A cysteine flanked by a lysine and a pair of alanines was the most distinctive residue of the site studied here, a patch of histidine-rich strands and loops on 6-carboxy-5,6,7,8-tetrahydropterin synthase from Phycisphaerae. The starting design was a 64-residue minibinder. All structures and binding effects described below were computed, and none was measured.

Target sequence: MRLQRDVMPFQIASVRKFCAAHALKLYDGSMEPVHGHNWRVQVRVSADKLDAIGVVMDFHELEHLIDQLVVPWHNRHLNECPPFTTELNPTAENVAFHIGRSLKLPSGVTLLSVEVWETDENSALFEL

Starting design: MKVKLKLEDGEEIIADLNLVLKEPDRIAYLGQHDDDMVFPQLIGDKIFVEINDDDPQLATATIL

The binder met the target mainly through its second, third and fourth strands. Each candidate introduced one or more swaps into the working design, the best up to that point, and was compared with it.

## Candidate 1: M37T

Predicted engagement of the target by the M37T variant waned. Met37, on the binder's fourth strand, had lain against target Cys19, Gly36 and His37, but with threonine no reliable binding mode emerged. The short, branched side chain probably could not cover the same surface.

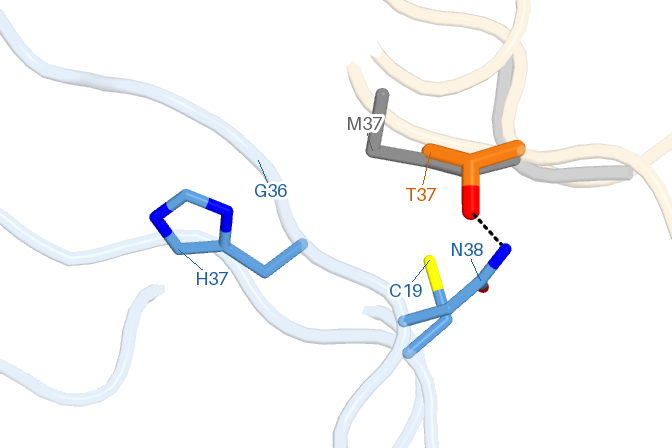
M37T beside target Cys19, Gly36, His37 and Asn38, with the old side chain gray, the new one orange and the target's residues blue. Each close-up shows one of several predicted models, with close polar atoms joined by dashes; only those that persist from model to model count as bonds in the text.

## Candidate 2: L30S/G31N

With L30S/G31N, modelled binding weakened and the binder's position became uncertain. On its third strand, Leu30 had nestled against target Cys19, Ala20, Ala21 and Asn75, while Gly31 only grazed Cys19 and Asn75. Lost nonpolar contact or crowding by the new asparagine could each have been responsible.

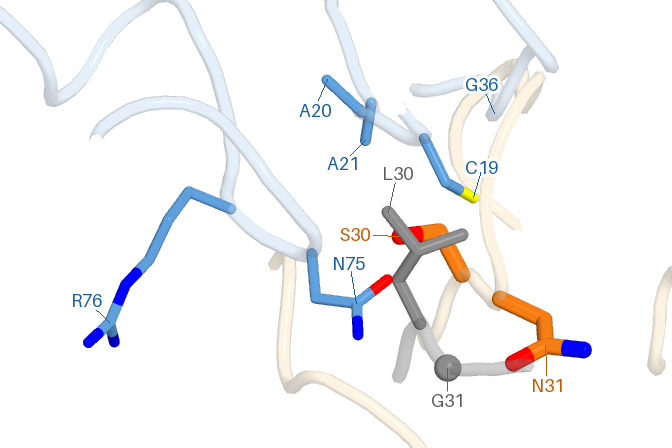
L30S/G31N overlaid on the earlier pose, near target Cys19, Ala20, Ala21 and Asn75.

## Candidate 3: M37T/F39L

Put simply, M37T/F39L was predicted to make the binder hold less tightly, with no dependable pose. Besides Met37, it removed the fourth-strand phenylalanine that had rested on target Val34 and His35. Since M37T alone had already been unfavorable, the leucine's effect could not be read.

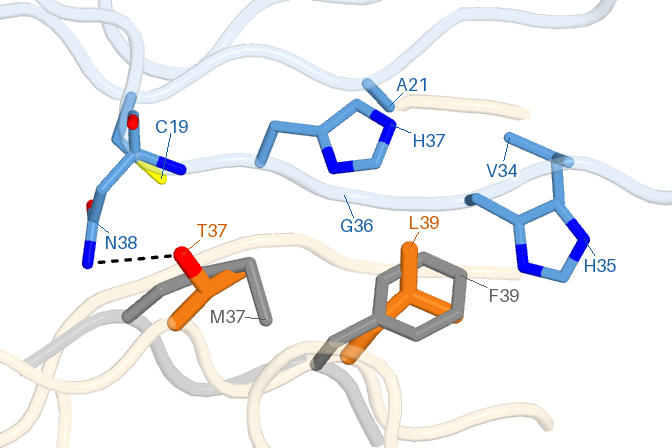
M37T/F39L with target Cys19, Val34, His35, Gly36 and His37.

## Candidate 4: L30R/E50Q/N52Y

For L30R/E50Q/N52Y, the prediction was that binding went down, and no placement was convincing. Arginine put a charge where Leu30 had met the target's alanines, and tyrosine replaced a loop asparagine that had hydrogen-bonded to target Asn38. Glu50, on the binder's fifth strand, had merely brushed target His35. No single swap could be blamed.

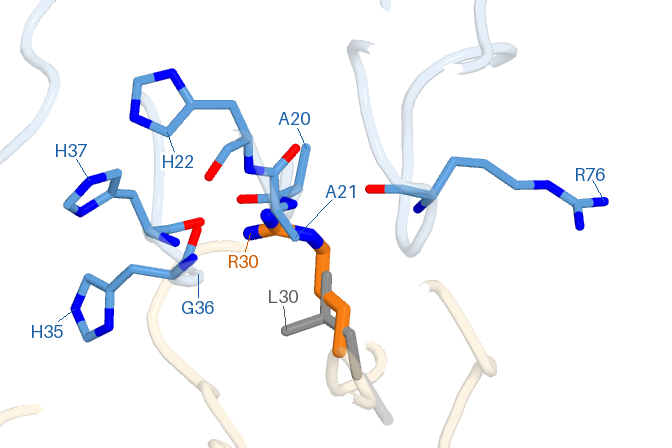
L30R overlaid on the earlier pose, near target Ala20, Ala21, His22 and Arg76.

## Candidate 5: F39M/N52R/D53M

The modelled interface of F39M/N52R/D53M was likely worse than that of the working design, and its geometry was unresolved. Replacing binder Asp53 removed a negative charge near target Glu121, which in principle should have helped. Any benefit was perhaps outweighed by losing the Phe39 ring or Asn52's hydrogen bond to target Asn38.

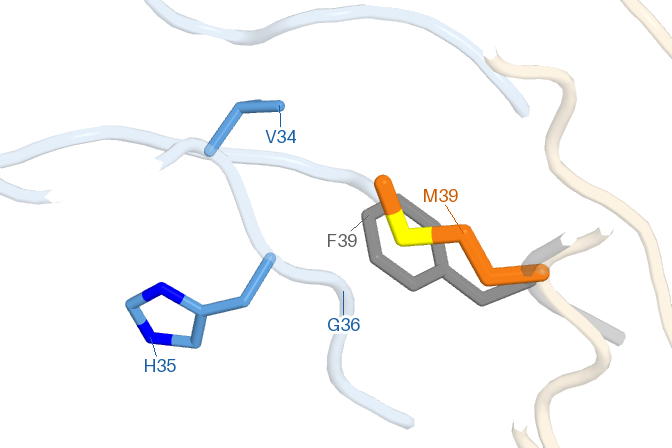
F39M beside target Val34, His35 and Gly36.

## Candidate 6: L21I

Carrying L21I, the binder formed a weaker predicted interaction than the working design did. Leu21, on the second strand, had touched target Val34, whereas the isoleucine variant could not be placed reliably. Branching nearer the backbone may have fitted poorly, although that one contact hardly explained the result.

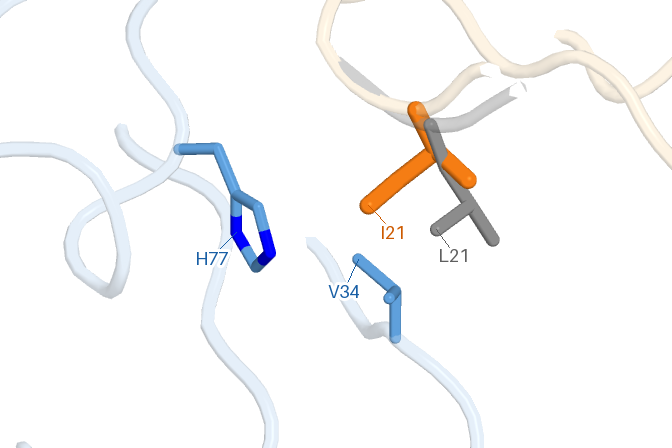
L21I near target Val34 and His77.

## Candidate 7: E50Q

Computed engagement of the target by the E50Q variant intensified. Where the glutamate had skimmed target His35, glutamine hydrogen-bonded to the backbone of target Gly36. An amide can donate a hydrogen bond that a carboxylate cannot, and shedding the charge may also have helped. Binder Gln32 gained a hydrogen bond to target Asn75, while Val20 left target Ala21. E50Q entered the working design.

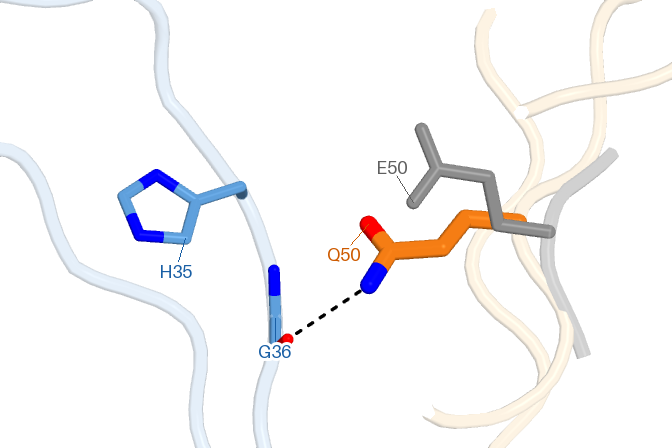
E50Q beside target His35 and Gly36.

## Candidate 8: L30I

With L30I, predicted binding held roughly steady. Isoleucine met the same target residues as leucine (Cys19, Ala20, Ala21 and Asn75), suggesting that either shape fitted. Binder Val20 moved from target Arg76 back to Ala21, and the backbone of binder Asp35 bonded to target Asn38, but both hydrogen bonds gained with E50Q disappeared. The swap was not retained.

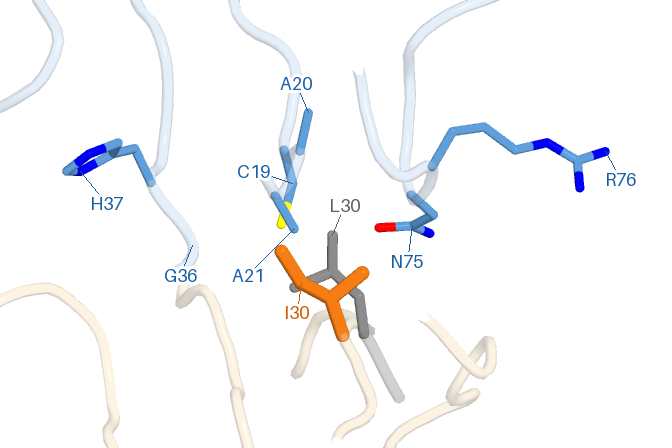
L30I among target Cys19, Ala20, Ala21 and Asn75.

## Candidate 9: L30S

L30S was expected to make the binder stick far less tightly, and it left no trustworthy pose. This isolated one swap from the second candidate. Serine was presumably too small and polar to cover the target surface around Cys19, Ala20 and Ala21 as leucine and isoleucine had.

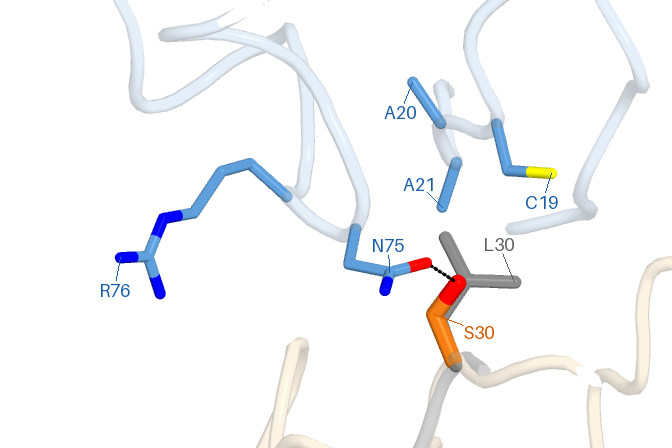
L30S with target Cys19, Ala20, Ala21, Asn75 and Arg76.

## Candidate 10: L30I/F39Y/D53E

The computed verdict on L30I/F39Y/D53E was that binding fell. Ile30 kept the leucine's contacts, and Tyr39 stayed on target His35 while exchanging packing against Val34 for a hydrogen bond to its backbone. Glu53 remained against target Thr119, as the aspartate had been, and bonded to target His37.

Binder Val20 regained target Ala21, but the bonds from Gln32 to target Asn75 and from Gln50 to target Gly36 were lost. L30I alone had shed those bonds with little effect, so the contacts did not explain the decline.

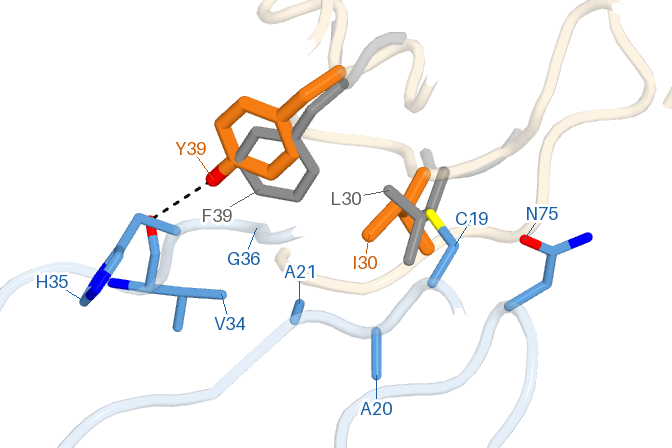
L30I/F39Y with target Cys19, Ala20, Ala21, Val34 and His35.

## Candidate 11: L21D/L30I/D55P

The predicted interface of L21D/L30I/D55P was likely better than that of the working design. Asp21 still touched target Val34, so that position evidently did not require a hydrophobic residue. Ile30 preserved the leucine's contacts, and loop position 55 made no lasting contact before or after, although proline may have stiffened the loop.

Binder Arg26 gained a hydrogen bond to the target's Val34 backbone, and Val20 settled on target Ala21 and Val34 in place of Arg76. Binder Phe39 left Val34, and Gln32 lost its bond to target Asn75. All three swaps were carried forward, with none individually credited.

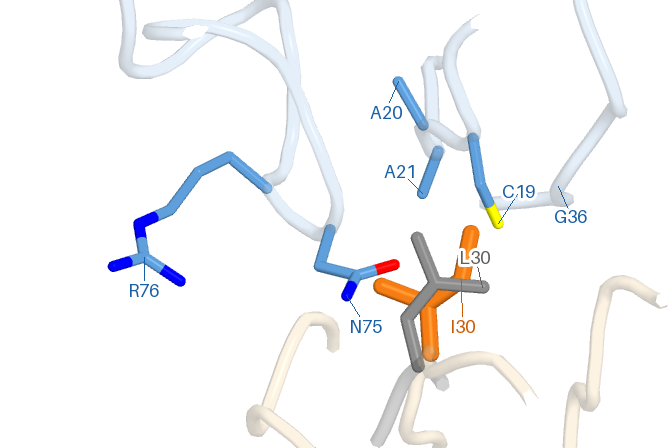
L30I beside target Cys19, Ala20, Ala21 and Asn75.

## Candidate 12: Q32D/D35G

Carrying Q32D/D35G, the binder formed a stronger modelled interaction than the working design did. On the third strand, Gln32 had touched target Cys19 and hydrogen-bonded to His74. Aspartate kept both contacts, packed against His74 and added a bond to target Asn75, plausibly because a short hydrogen-bond acceptor suited this polar loop.

In the binder's adjoining loop, Asp35 had scarcely reached target Asn38, whereas the more flexible Gly35 bonded to it through the backbone. Binder Ile30 shifted from target Cys19 toward Arg76. Both swaps were kept, their contributions unseparated.

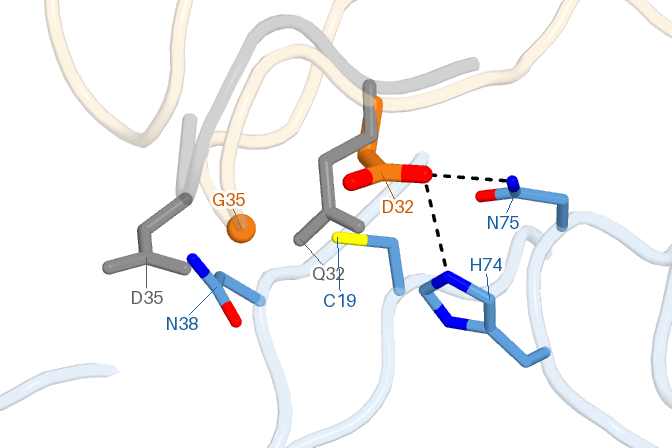
Q32D/D35G with target Cys19, Asn38, His74 and Asn75.

## Candidate 13: V20I/I30K/D53F

Predicted engagement by the V20I/I30K/D53F variant waned sharply, and no credible pose remained. Isoleucine enlarged a second-strand residue that had fitted against target Ala21, Val34 and His77, and phenylalanine added bulk by target Thr119. Lysine brought a positive charge to where Ile30 had met the target's alanines, Asn75 and Arg76. That mismatch was a reasonable suspect, but it was not isolated.

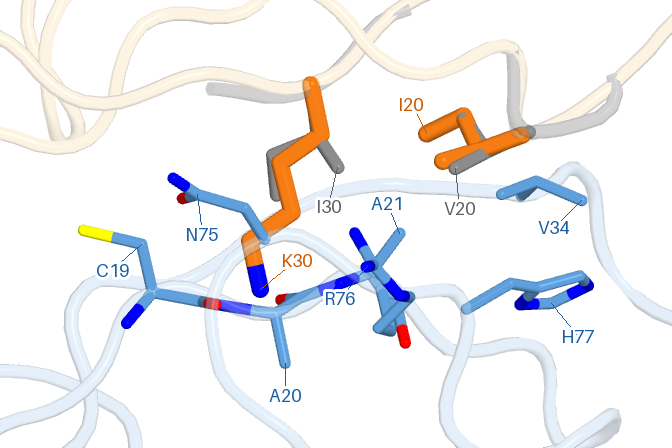
I30K/V20I overlaid on the earlier pose, near target Ala21, Val34, Arg76 and His77.

## Candidate 14: E11R

With E11R, computed binding improved. Neither side chain at this second-strand position made steady contact with the target, and the only change was that binder Ile30 returned from target Arg76 to Cys19. Reversing a charge on this acidic binder may have acted indirectly, but the contacts offered no clear explanation. E11R joined the working design.

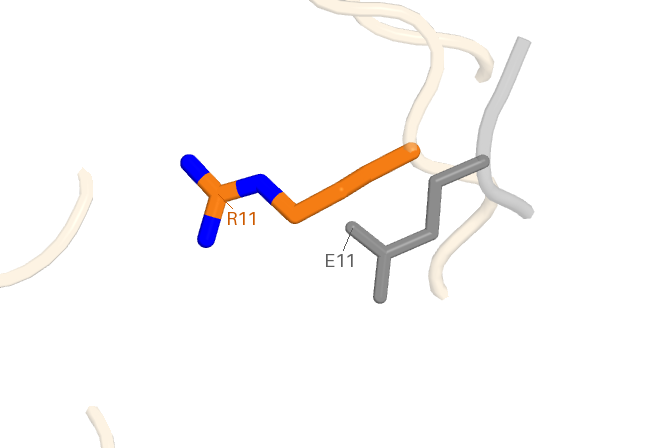
E11R, with no target residue close enough to be drawn.

## Candidate 15: F39V

In short, F39V was predicted to loosen the binder's hold greatly, leaving its placement in doubt. Phe39 had by then rested on target His35 and Gly36, and valine probably lacked the reach and flat face to replace it. Of the residues tried there, only phenylalanine and tyrosine had appeared in well-defined complexes.

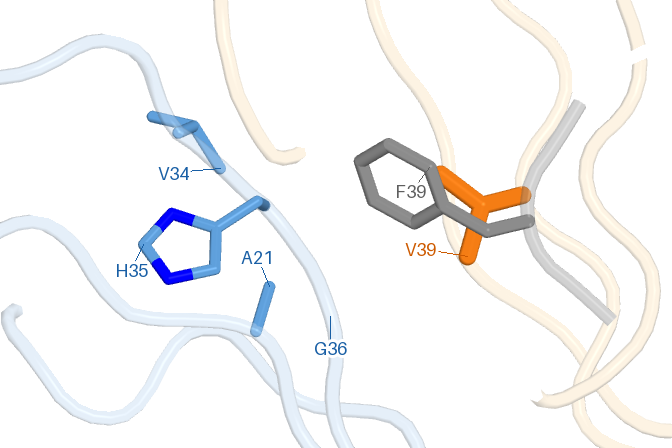
F39V near target Ala21, Val34, His35 and Gly36.

## Candidate 16: I30Y

The prediction for I30Y was that binding went steeply down. Ile30 had fitted against target Cys19, Ala20, Ala21 and Asn75, but the tyrosine variant found no reliable pose. Taken with the serine result, this suggested a space suited to a medium aliphatic side chain and too tight for a phenolic ring.

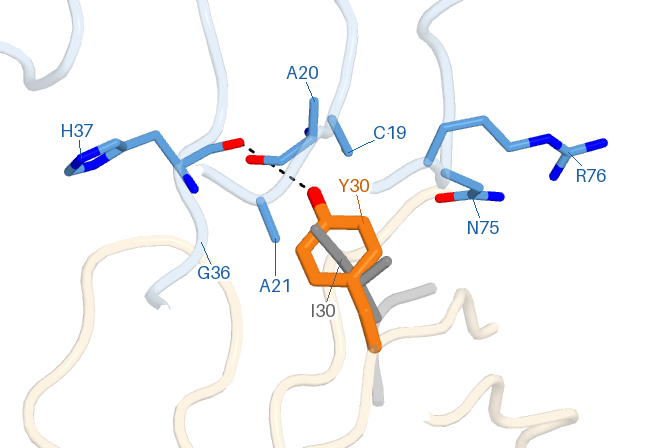
I30Y among target Cys19, Ala20, Ala21, Asn75 and Arg76.

## Candidate 17: R26V

The modelled interface of R26V was likely much worse than that of the working design, and the pose was uncertain. Arg26, on the binder's third strand, had originally lain against target Pro33 and later hydrogen-bonded to the backbone of Val34. Valine had neither the length nor a side-chain donor for that bond, which probably accounted for the loss.

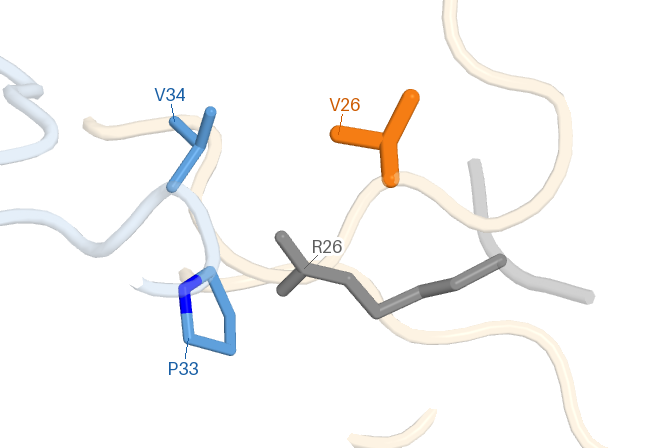
R26V overlaid on the earlier pose, near target Pro33 and Val34.

## What the predictions favored

The best design overall was candidate 14, which carried E11R/L21D/L30I/Q32D/D35G/E50Q/D55P. Its interface was confidently modelled, and its predicted binding was far better than that of the starting design.

Final design: MKVKLKLEDGREIIADLNLVDKEPDRIAYIGDHDGDMVFPQLIGDKIFVQINDDPPQLATATIL

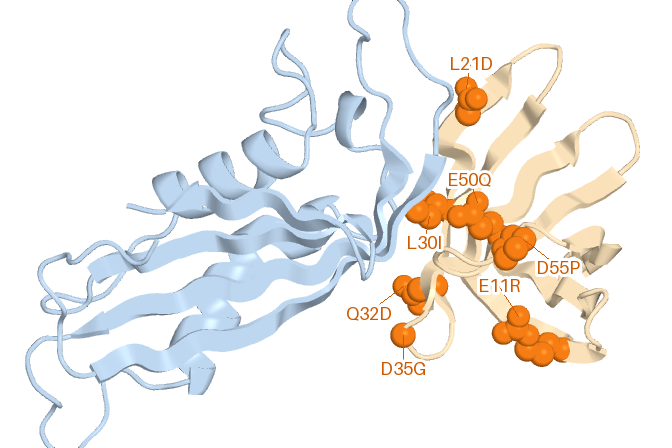
The final complex, with the target pale blue, the binder pale orange and the side chains that differ from the start as orange spheres.

The predictions favored a nonpolar center built from three binder positions: leucine or isoleucine at 30 against target Cys19, Ala20 and Ala21; a long methionine at 37 across target Cys19 and Gly36 to Asn38; and phenylalanine at 39 on target His35 and Gly36. Binder Val20 extended this packing to target Ala21, Val34 and His77.

Around that center, they favored hydrogen bonds: binder Arg26 to the target's Val34 backbone, Asn18 to its Asn75 backbone, Asp32 to its His74 and Asn75, and both Asn52 and the Gly35 backbone to its Asn38. Glutamine was preferred to glutamate at binder position 50, although its bond to target Gly36 was not among the final contacts. Binder Asp53 remained near the like charge of target Glu121, and no candidate replacing it did better.

The clearest things to avoid, on these predictions, were serine or tyrosine at binder position 30, short branched residues at 26, 37 and 39, and isoleucine at 21. Positive charge at 30 was also disfavored, though it was tested only alongside other swaps.